Fitting an antibody Fv to a MarR family regulator

A surface that mixes lysine and arginine with hydrophobic side chains and exposed strand backbone asks a binder to accommodate charge, cover nonpolar groups and satisfy hydrogen bonds at once. Here that surface belongs to a bacterial MarR family EPS-associated transcriptional regulator. All structures and binding effects described are computed, and none is measured.

Target: MTEKQTKSGSKVNTEVTLQVMAHLQENPKDTQRQIAGKLGVSLGSINYCIKALISKGFLKVENFRKSSNKLGYTYLLTPSGIHEKTNLTVSFLKRKQREYVELEAEISALRAEVAKMEEQERREPE

Starting Fv: VH: EVQLVESGGGLVQPGGSLRLSCAASGFTISDYGIHWVRQAPGKGLEWVASINLDIDFTSYADSVKGRFTISADTSKNTAYLQMNSLRAEDTAVYYCARDGASDGSESGYDGFEYWGQGTLVTVSS VL: DIQMTQSPSSLSASVGDRVTITCRASQSISNYLAWYQQKPGSAPSLLIYSASSLQSGVPSRFSGSRSGTDFTLTISSLQPEDFATYYCQQDVTDVSYTFGQGTKVEIK

Numbering is sequential along each chain. Binder residues are marked VH or VL, and unmarked residues belong to the target. The starting Fv is the first running best.

Trial 1 makes VH Asn52Tyr/VL Asp94Phe. The asparagine hydrogen-bonds to Tyr73, while the aspartate touches Ile54, forms a salt bridge with Lys60 and hydrogen-bonds to the Val61 backbone. Predicted affinity falls sharply, and no reliable complex emerges. Lost polar bonds or added bulk at either position could be responsible.

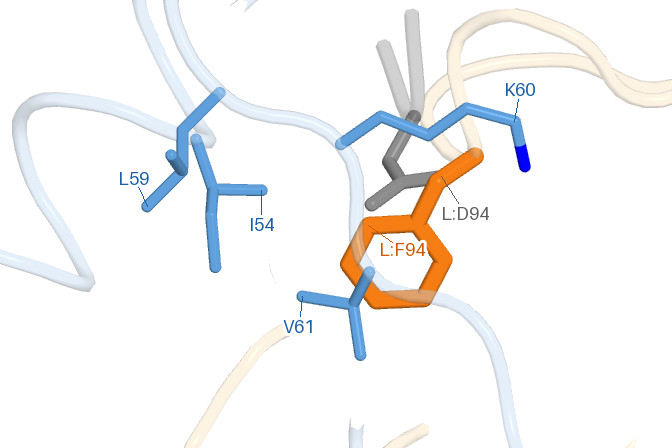
VL Asp94Phe near Ile54, Lys60 and Val61, with the old side chain gray, the new one orange and target residues blue. Each close-up shows one of several predicted models, with close polar atoms joined by dashes; only those that persist from model to model count as bonds in the text.

Trial 2, VH Phe57Leu/VH Ser102Asn, replaces a ring lying against Ile54 and Ser55 and a serine whose backbone pairs with those of Asn63 and Arg65. Computed binding is essentially unchanged, and neither substitution is kept. Leucine retains the Ile54 contact, suggesting that a smaller hydrophobe can serve, while the asparagine only grazes the target.

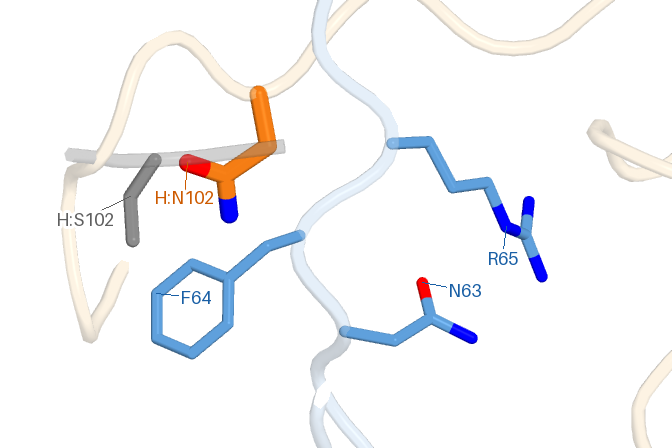
VH Ser102Asn beside Asn63, Phe64 and Arg65.

In trial 3, VH Phe57Gln/VL Tyr32Arg changes the same phenylalanine and a tyrosine resting on Lys60. The variant scores far below the running best and cannot be placed with confidence. Glutamine may cover Ile54 poorly, and arginine may repel Lys60.

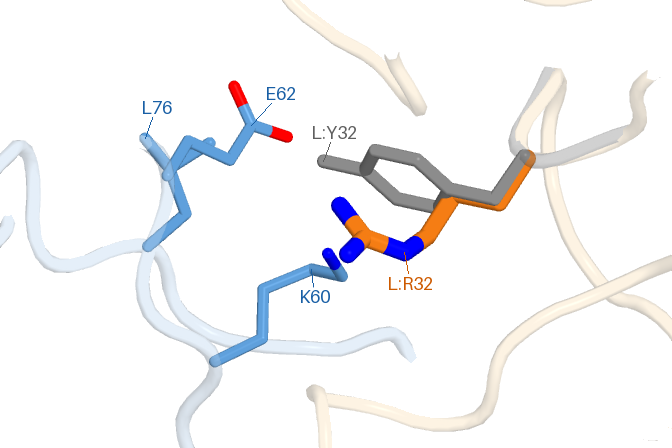
VL Tyr32Arg, overlaid on the earlier pose, near Lys60, Glu62 and Leu76.

Trial 4, VH Phe57Thr/VH Arg98Tyr, removes the ring on Ile54 and Ser55 along with a positive charge close to Arg65. Computed binding goes down steeply, leaving no dependable structure. Any relief of repulsion is apparently outweighed, perhaps by lost packing or a disturbed CDR-H3 base.

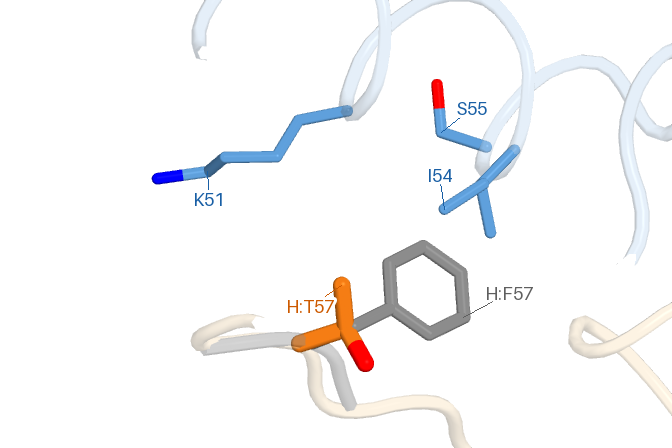
VH Phe57Thr beside Lys51, Ile54 and Ser55.

Trial 5 introduces VH Phe57Asp/VL Val95Asn, where both original side chains contact Ser55. The pair is expected to reduce affinity greatly. The binding geometry is uncertain, but polar groups probably make poor replacements for nonpolar contact with this helix.

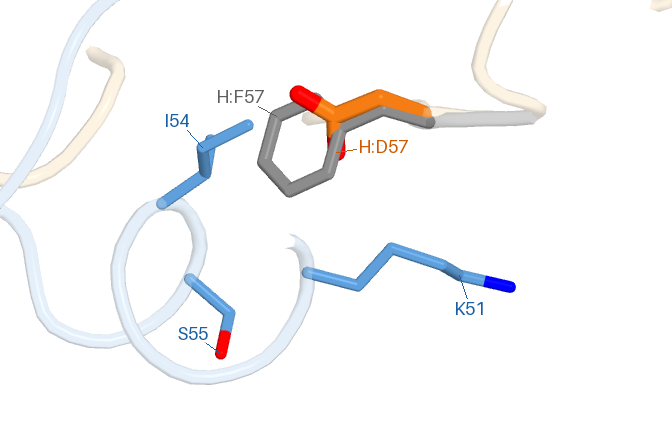
VH Phe57Asp, overlaid on the earlier pose, near Lys51, Ile54 and Ser55.

Trial 6, VH Asp110Phe/VL Asp94Tyr, replaces one aspartate that brushes Asn63 and another that engages Ile54, Lys60 and Val61. Predicted affinity rises, and both substitutions enter the running best. In a shifted pose, the phenylalanine rests against Asn63, and the tyrosine contacts Val61 and Tyr73 and hydrogen-bonds to Asn63. These contacts seem to repay the lost salt bridge. A ring can therefore fit at VL 94, which casts suspicion on VH Asn52Tyr in trial 1.

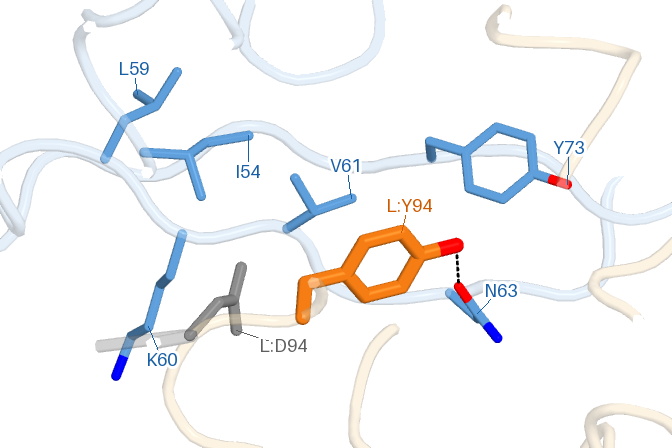
VL Asp94Tyr among Lys60, Val61, Asn63 and Tyr73.

Trial 7 makes VH Asp31Gly/VH Ala101Val. The aspartate now forms a salt bridge with Lys70, and the alanine lies against Arg65. Computed binding goes far down, with no credible pose. Glycine forfeits the charge pair, and branched valine may crowd the strand.

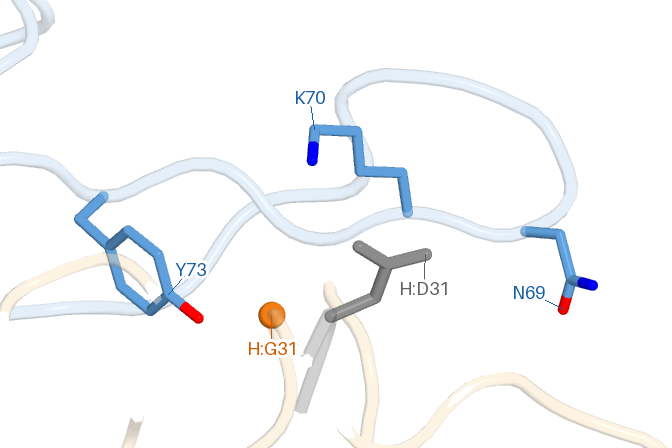
VH Asp31Gly, overlaid on the earlier pose, near Asn69, Lys70 and Tyr73.

In trial 8, VH Asn52Asp/VL Tyr94Trp alters a hydrogen-bond partner of Tyr73 and the ring that meets Val61, Asn63 and Tyr73. Predicted affinity falls heavily, and the complex is unresolved. Tryptophan may be too large, or a charge at VH 52 may be unwelcome near VH Asp54.

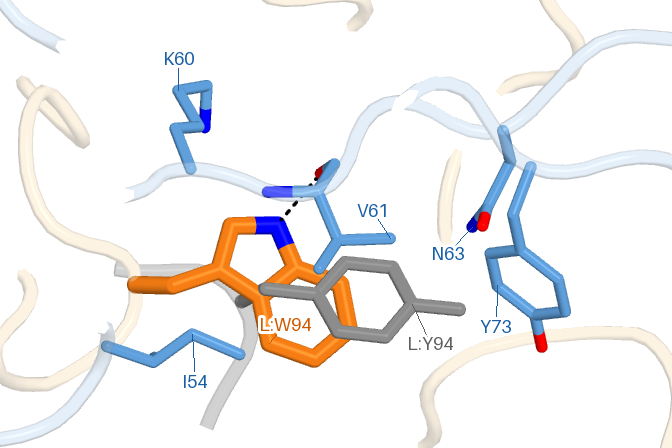
VL Tyr94Trp near Val61, Asn63 and Tyr73.

Trial 9, VH Asp31Asn/VH Tyr32Gln, changes the charged partner of Lys70 and a ring touching Asn69 and Leu71. It scores about level with the running best and is not retained. Asparagine hydrogen-bonds to Lys70 and the Asn69 backbone, while glutamine still reaches Leu71. Neutral hydrogen bonds can apparently stand in for this salt bridge.

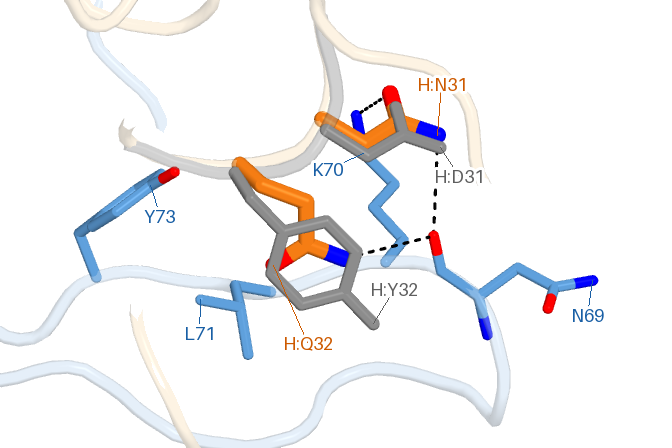
VH Asp31Asn/VH Tyr32Gln beside Asn69, Lys70 and Leu71.

Trial 10 makes VH Ala101Trp/VH Phe110Tyr at residues contacting Arg65 and Asn63, respectively. A large reduction in affinity is expected. Both contacts persist and tryptophan also reaches Leu71, so the contacts do not explain the loss. Together with trial 7, it hints that VH 101 should stay small.

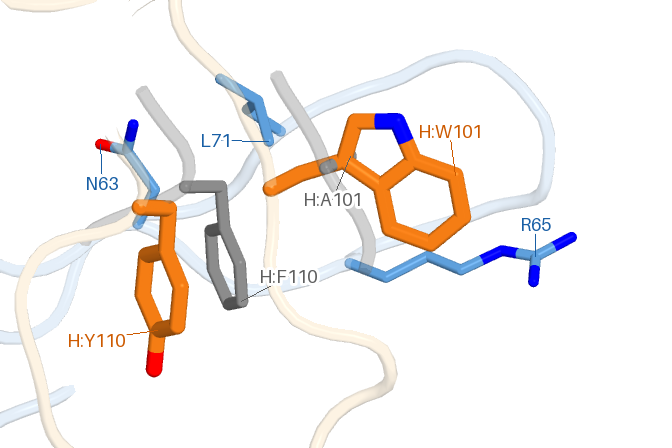
VH Ala101Trp/VH Phe110Tyr with Asn63, Arg65 and Leu71.

Trial 11, VL Tyr32Asp/VL Tyr94Gly, removes one tyrosine hydrogen-bonded to Lys60 and Glu62 and another contacting Val61, Asn63 and Tyr73. Computed binding goes down. Aspartate pairs with Lys60 but sits near the like-charged Glu62, and glycine scarcely reaches Val61. Repulsion and lost packing plausibly outweigh the new salt bridge.

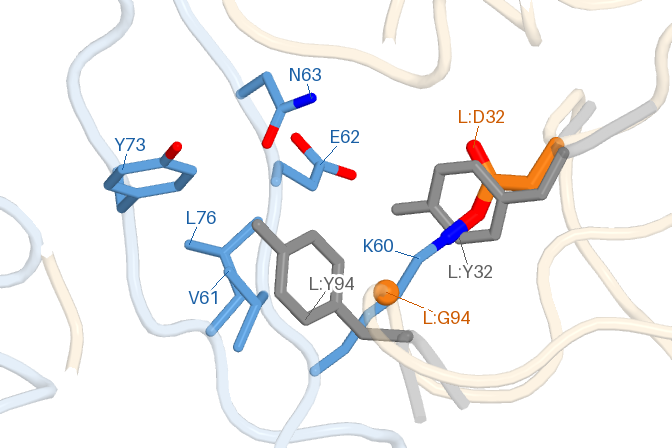
VL Tyr32Asp/VL Tyr94Gly near Lys60, Val61, Glu62 and Tyr73.

In trial 12, VH Tyr32Met/VH Gly100Ile replaces the ring on Asn69 and Leu71 and a glycine skimming Asn63 and Leu71. The variant scores below the running best. The Fv shifts, with methionine meeting Asn63 and Leu71 and isoleucine making little contact. The cost may lie in losing the salt bridge to Lys70 and the hydrogen bond from VH Asn52 to Tyr73.

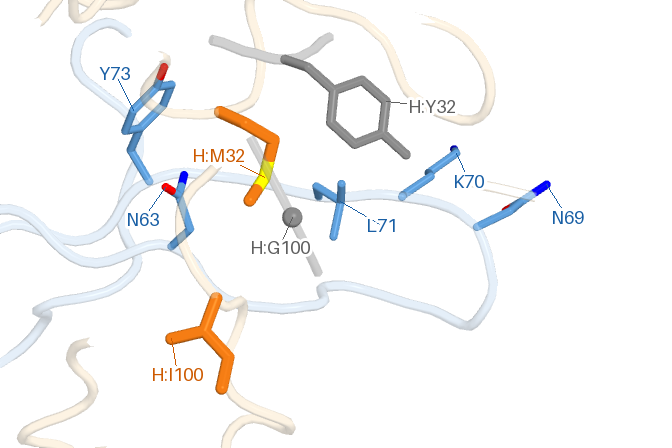
VH Tyr32Met/VH Gly100Ile among Asn63, Lys70, Leu71 and Tyr73.

Trial 13, VH Tyr32Gly/VH Gly108Tyr, changes that ring again, along with a glycine whose backbone bonds to Glu62 and Asn63. Predicted affinity falls a long way. VH Gly32 hardly meets the target, while VH Tyr108 leans on Glu62 without the former backbone bonds. VH Ser107 also loses its bond to Glu62, so a disrupted polar network is a likely contributor.

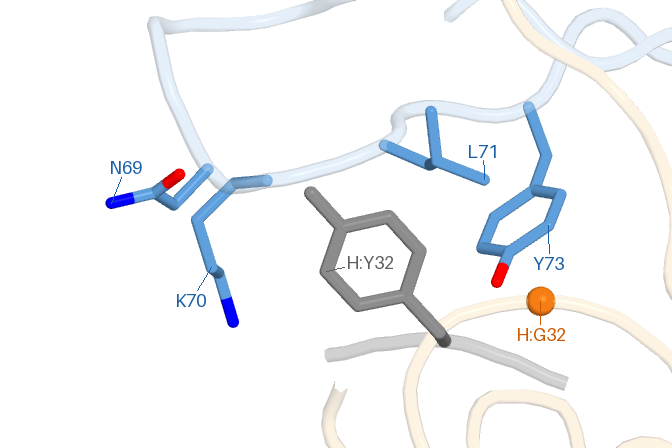
VH Tyr32Gly beside Asn69, Leu71 and Tyr73.

Trial 14 makes VH Phe110Ser/VL Tyr94Asn, replacing the ring on Asn63 and the ring spanning Val61, Asn63 and Tyr73. Computed binding goes up, and both substitutions are carried forward. Serine has no stable contact, but asparagine touches Ile54 and Lys60 and hydrogen-bonds to the Val61 backbone. The pose shifts, restoring backbone pairing between VH Ser102 and Asn63. A better fit along the strand may explain the gain.

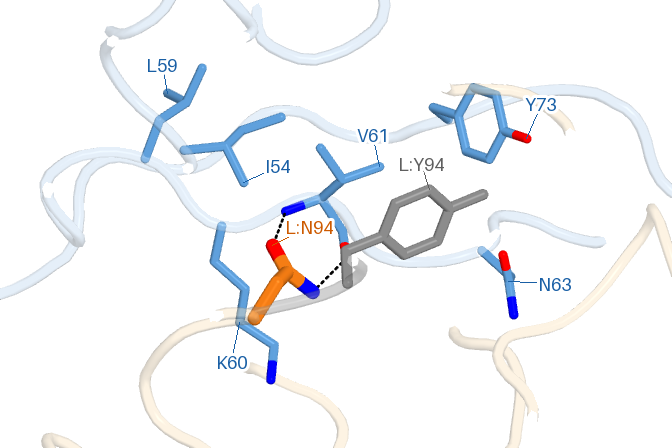
VL Tyr94Asn near Ile54, Lys60 and Val61.

Trial 15, VH Ile55Phe/VL Tyr32Gly, changes an isoleucine against Val61 and Tyr73 and a tyrosine that touches Lys60 and hydrogen-bonds to Glu62. The pair is expected to enhance affinity and is kept. Glycine makes no lasting contact, whereas phenylalanine reaches Ile50, Ile54, Val61, Tyr73 and Tyr75. Fuller coverage of this hydrophobic patch is the likely reason, although neither substitution is tested alone.

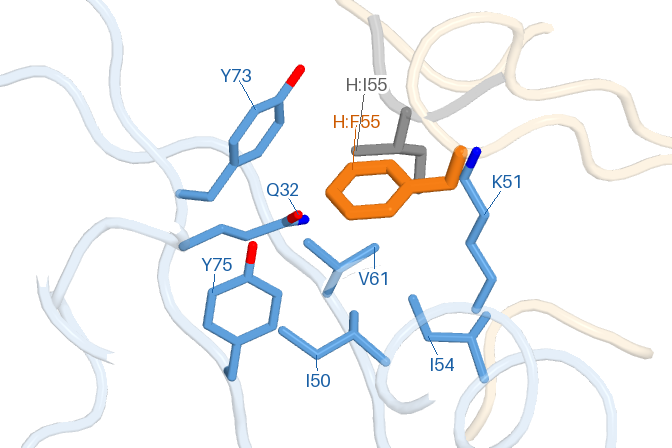
VH Ile55Phe among Ile50, Ile54, Val61, Tyr73 and Tyr75.

The best design overall carries VH Ile55Phe/VH Asp110Ser/VL Tyr32Gly/VL Asp94Asn. Its predicted affinity is far above that of the start, and its interface is modelled with moderate confidence.

Final Fv: VH: EVQLVESGGGLVQPGGSLRLSCAASGFTISDYGIHWVRQAPGKGLEWVASINLDFDFTSYADSVKGRFTISADTSKNTAYLQMNSLRAEDTAVYYCARDGASDGSESGYSGFEYWGQGTLVTVSS VL: DIQMTQSPSSLSASVGDRVTITCRASQSISNGLAWYQQKPGSAPSLLIYSASSLQSGVPSRFSGSRSGTDFTLTISSLQPEDFATYYCQQDVTNVSYTFGQGTKVEIK

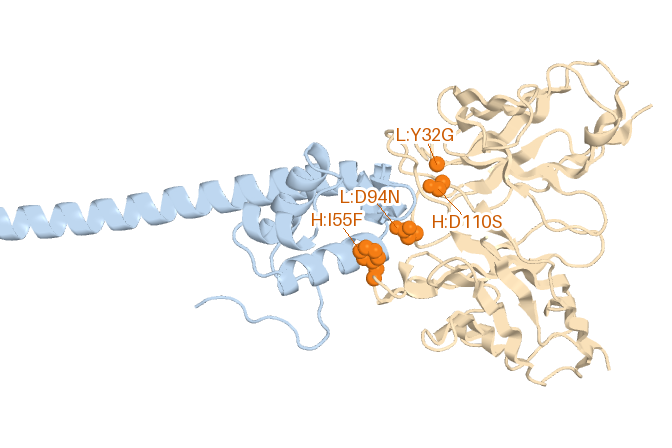
The final complex, with the target pale blue, the binder pale orange and side chains that differ from the start as orange spheres.

The predictions favor a hydrophobic anchor beside a row of hydrogen bonds to the target strand. Phenylalanine suits VH 55, over the patch around Ile54 and Val61. Asparagine at VL 94 bonds to the Val61 backbone, serine at VH 110 bonds to Glu62 in the final model, and the backbones of VH Ala101 and VH Ser102 together hold Asn63 and Arg65. Around them, VH Asp54 bonds to Tyr73, VH Asp56 pairs with Lys51 and VH Tyr32 covers Leu71.

Because every substitution comes with a partner, the cautions are inferences. The predictions favor keeping asparagine at VH 52, a hydrogen-bonding side chain at VH 31, a hydrophobe at VH 57 and small residues at VH 100, VH 101 and VH 108. They discourage either charge at VL 32, where Lys60 and Glu62 lie close together, and any added bulk that costs backbone hydrogen bonds to the strand.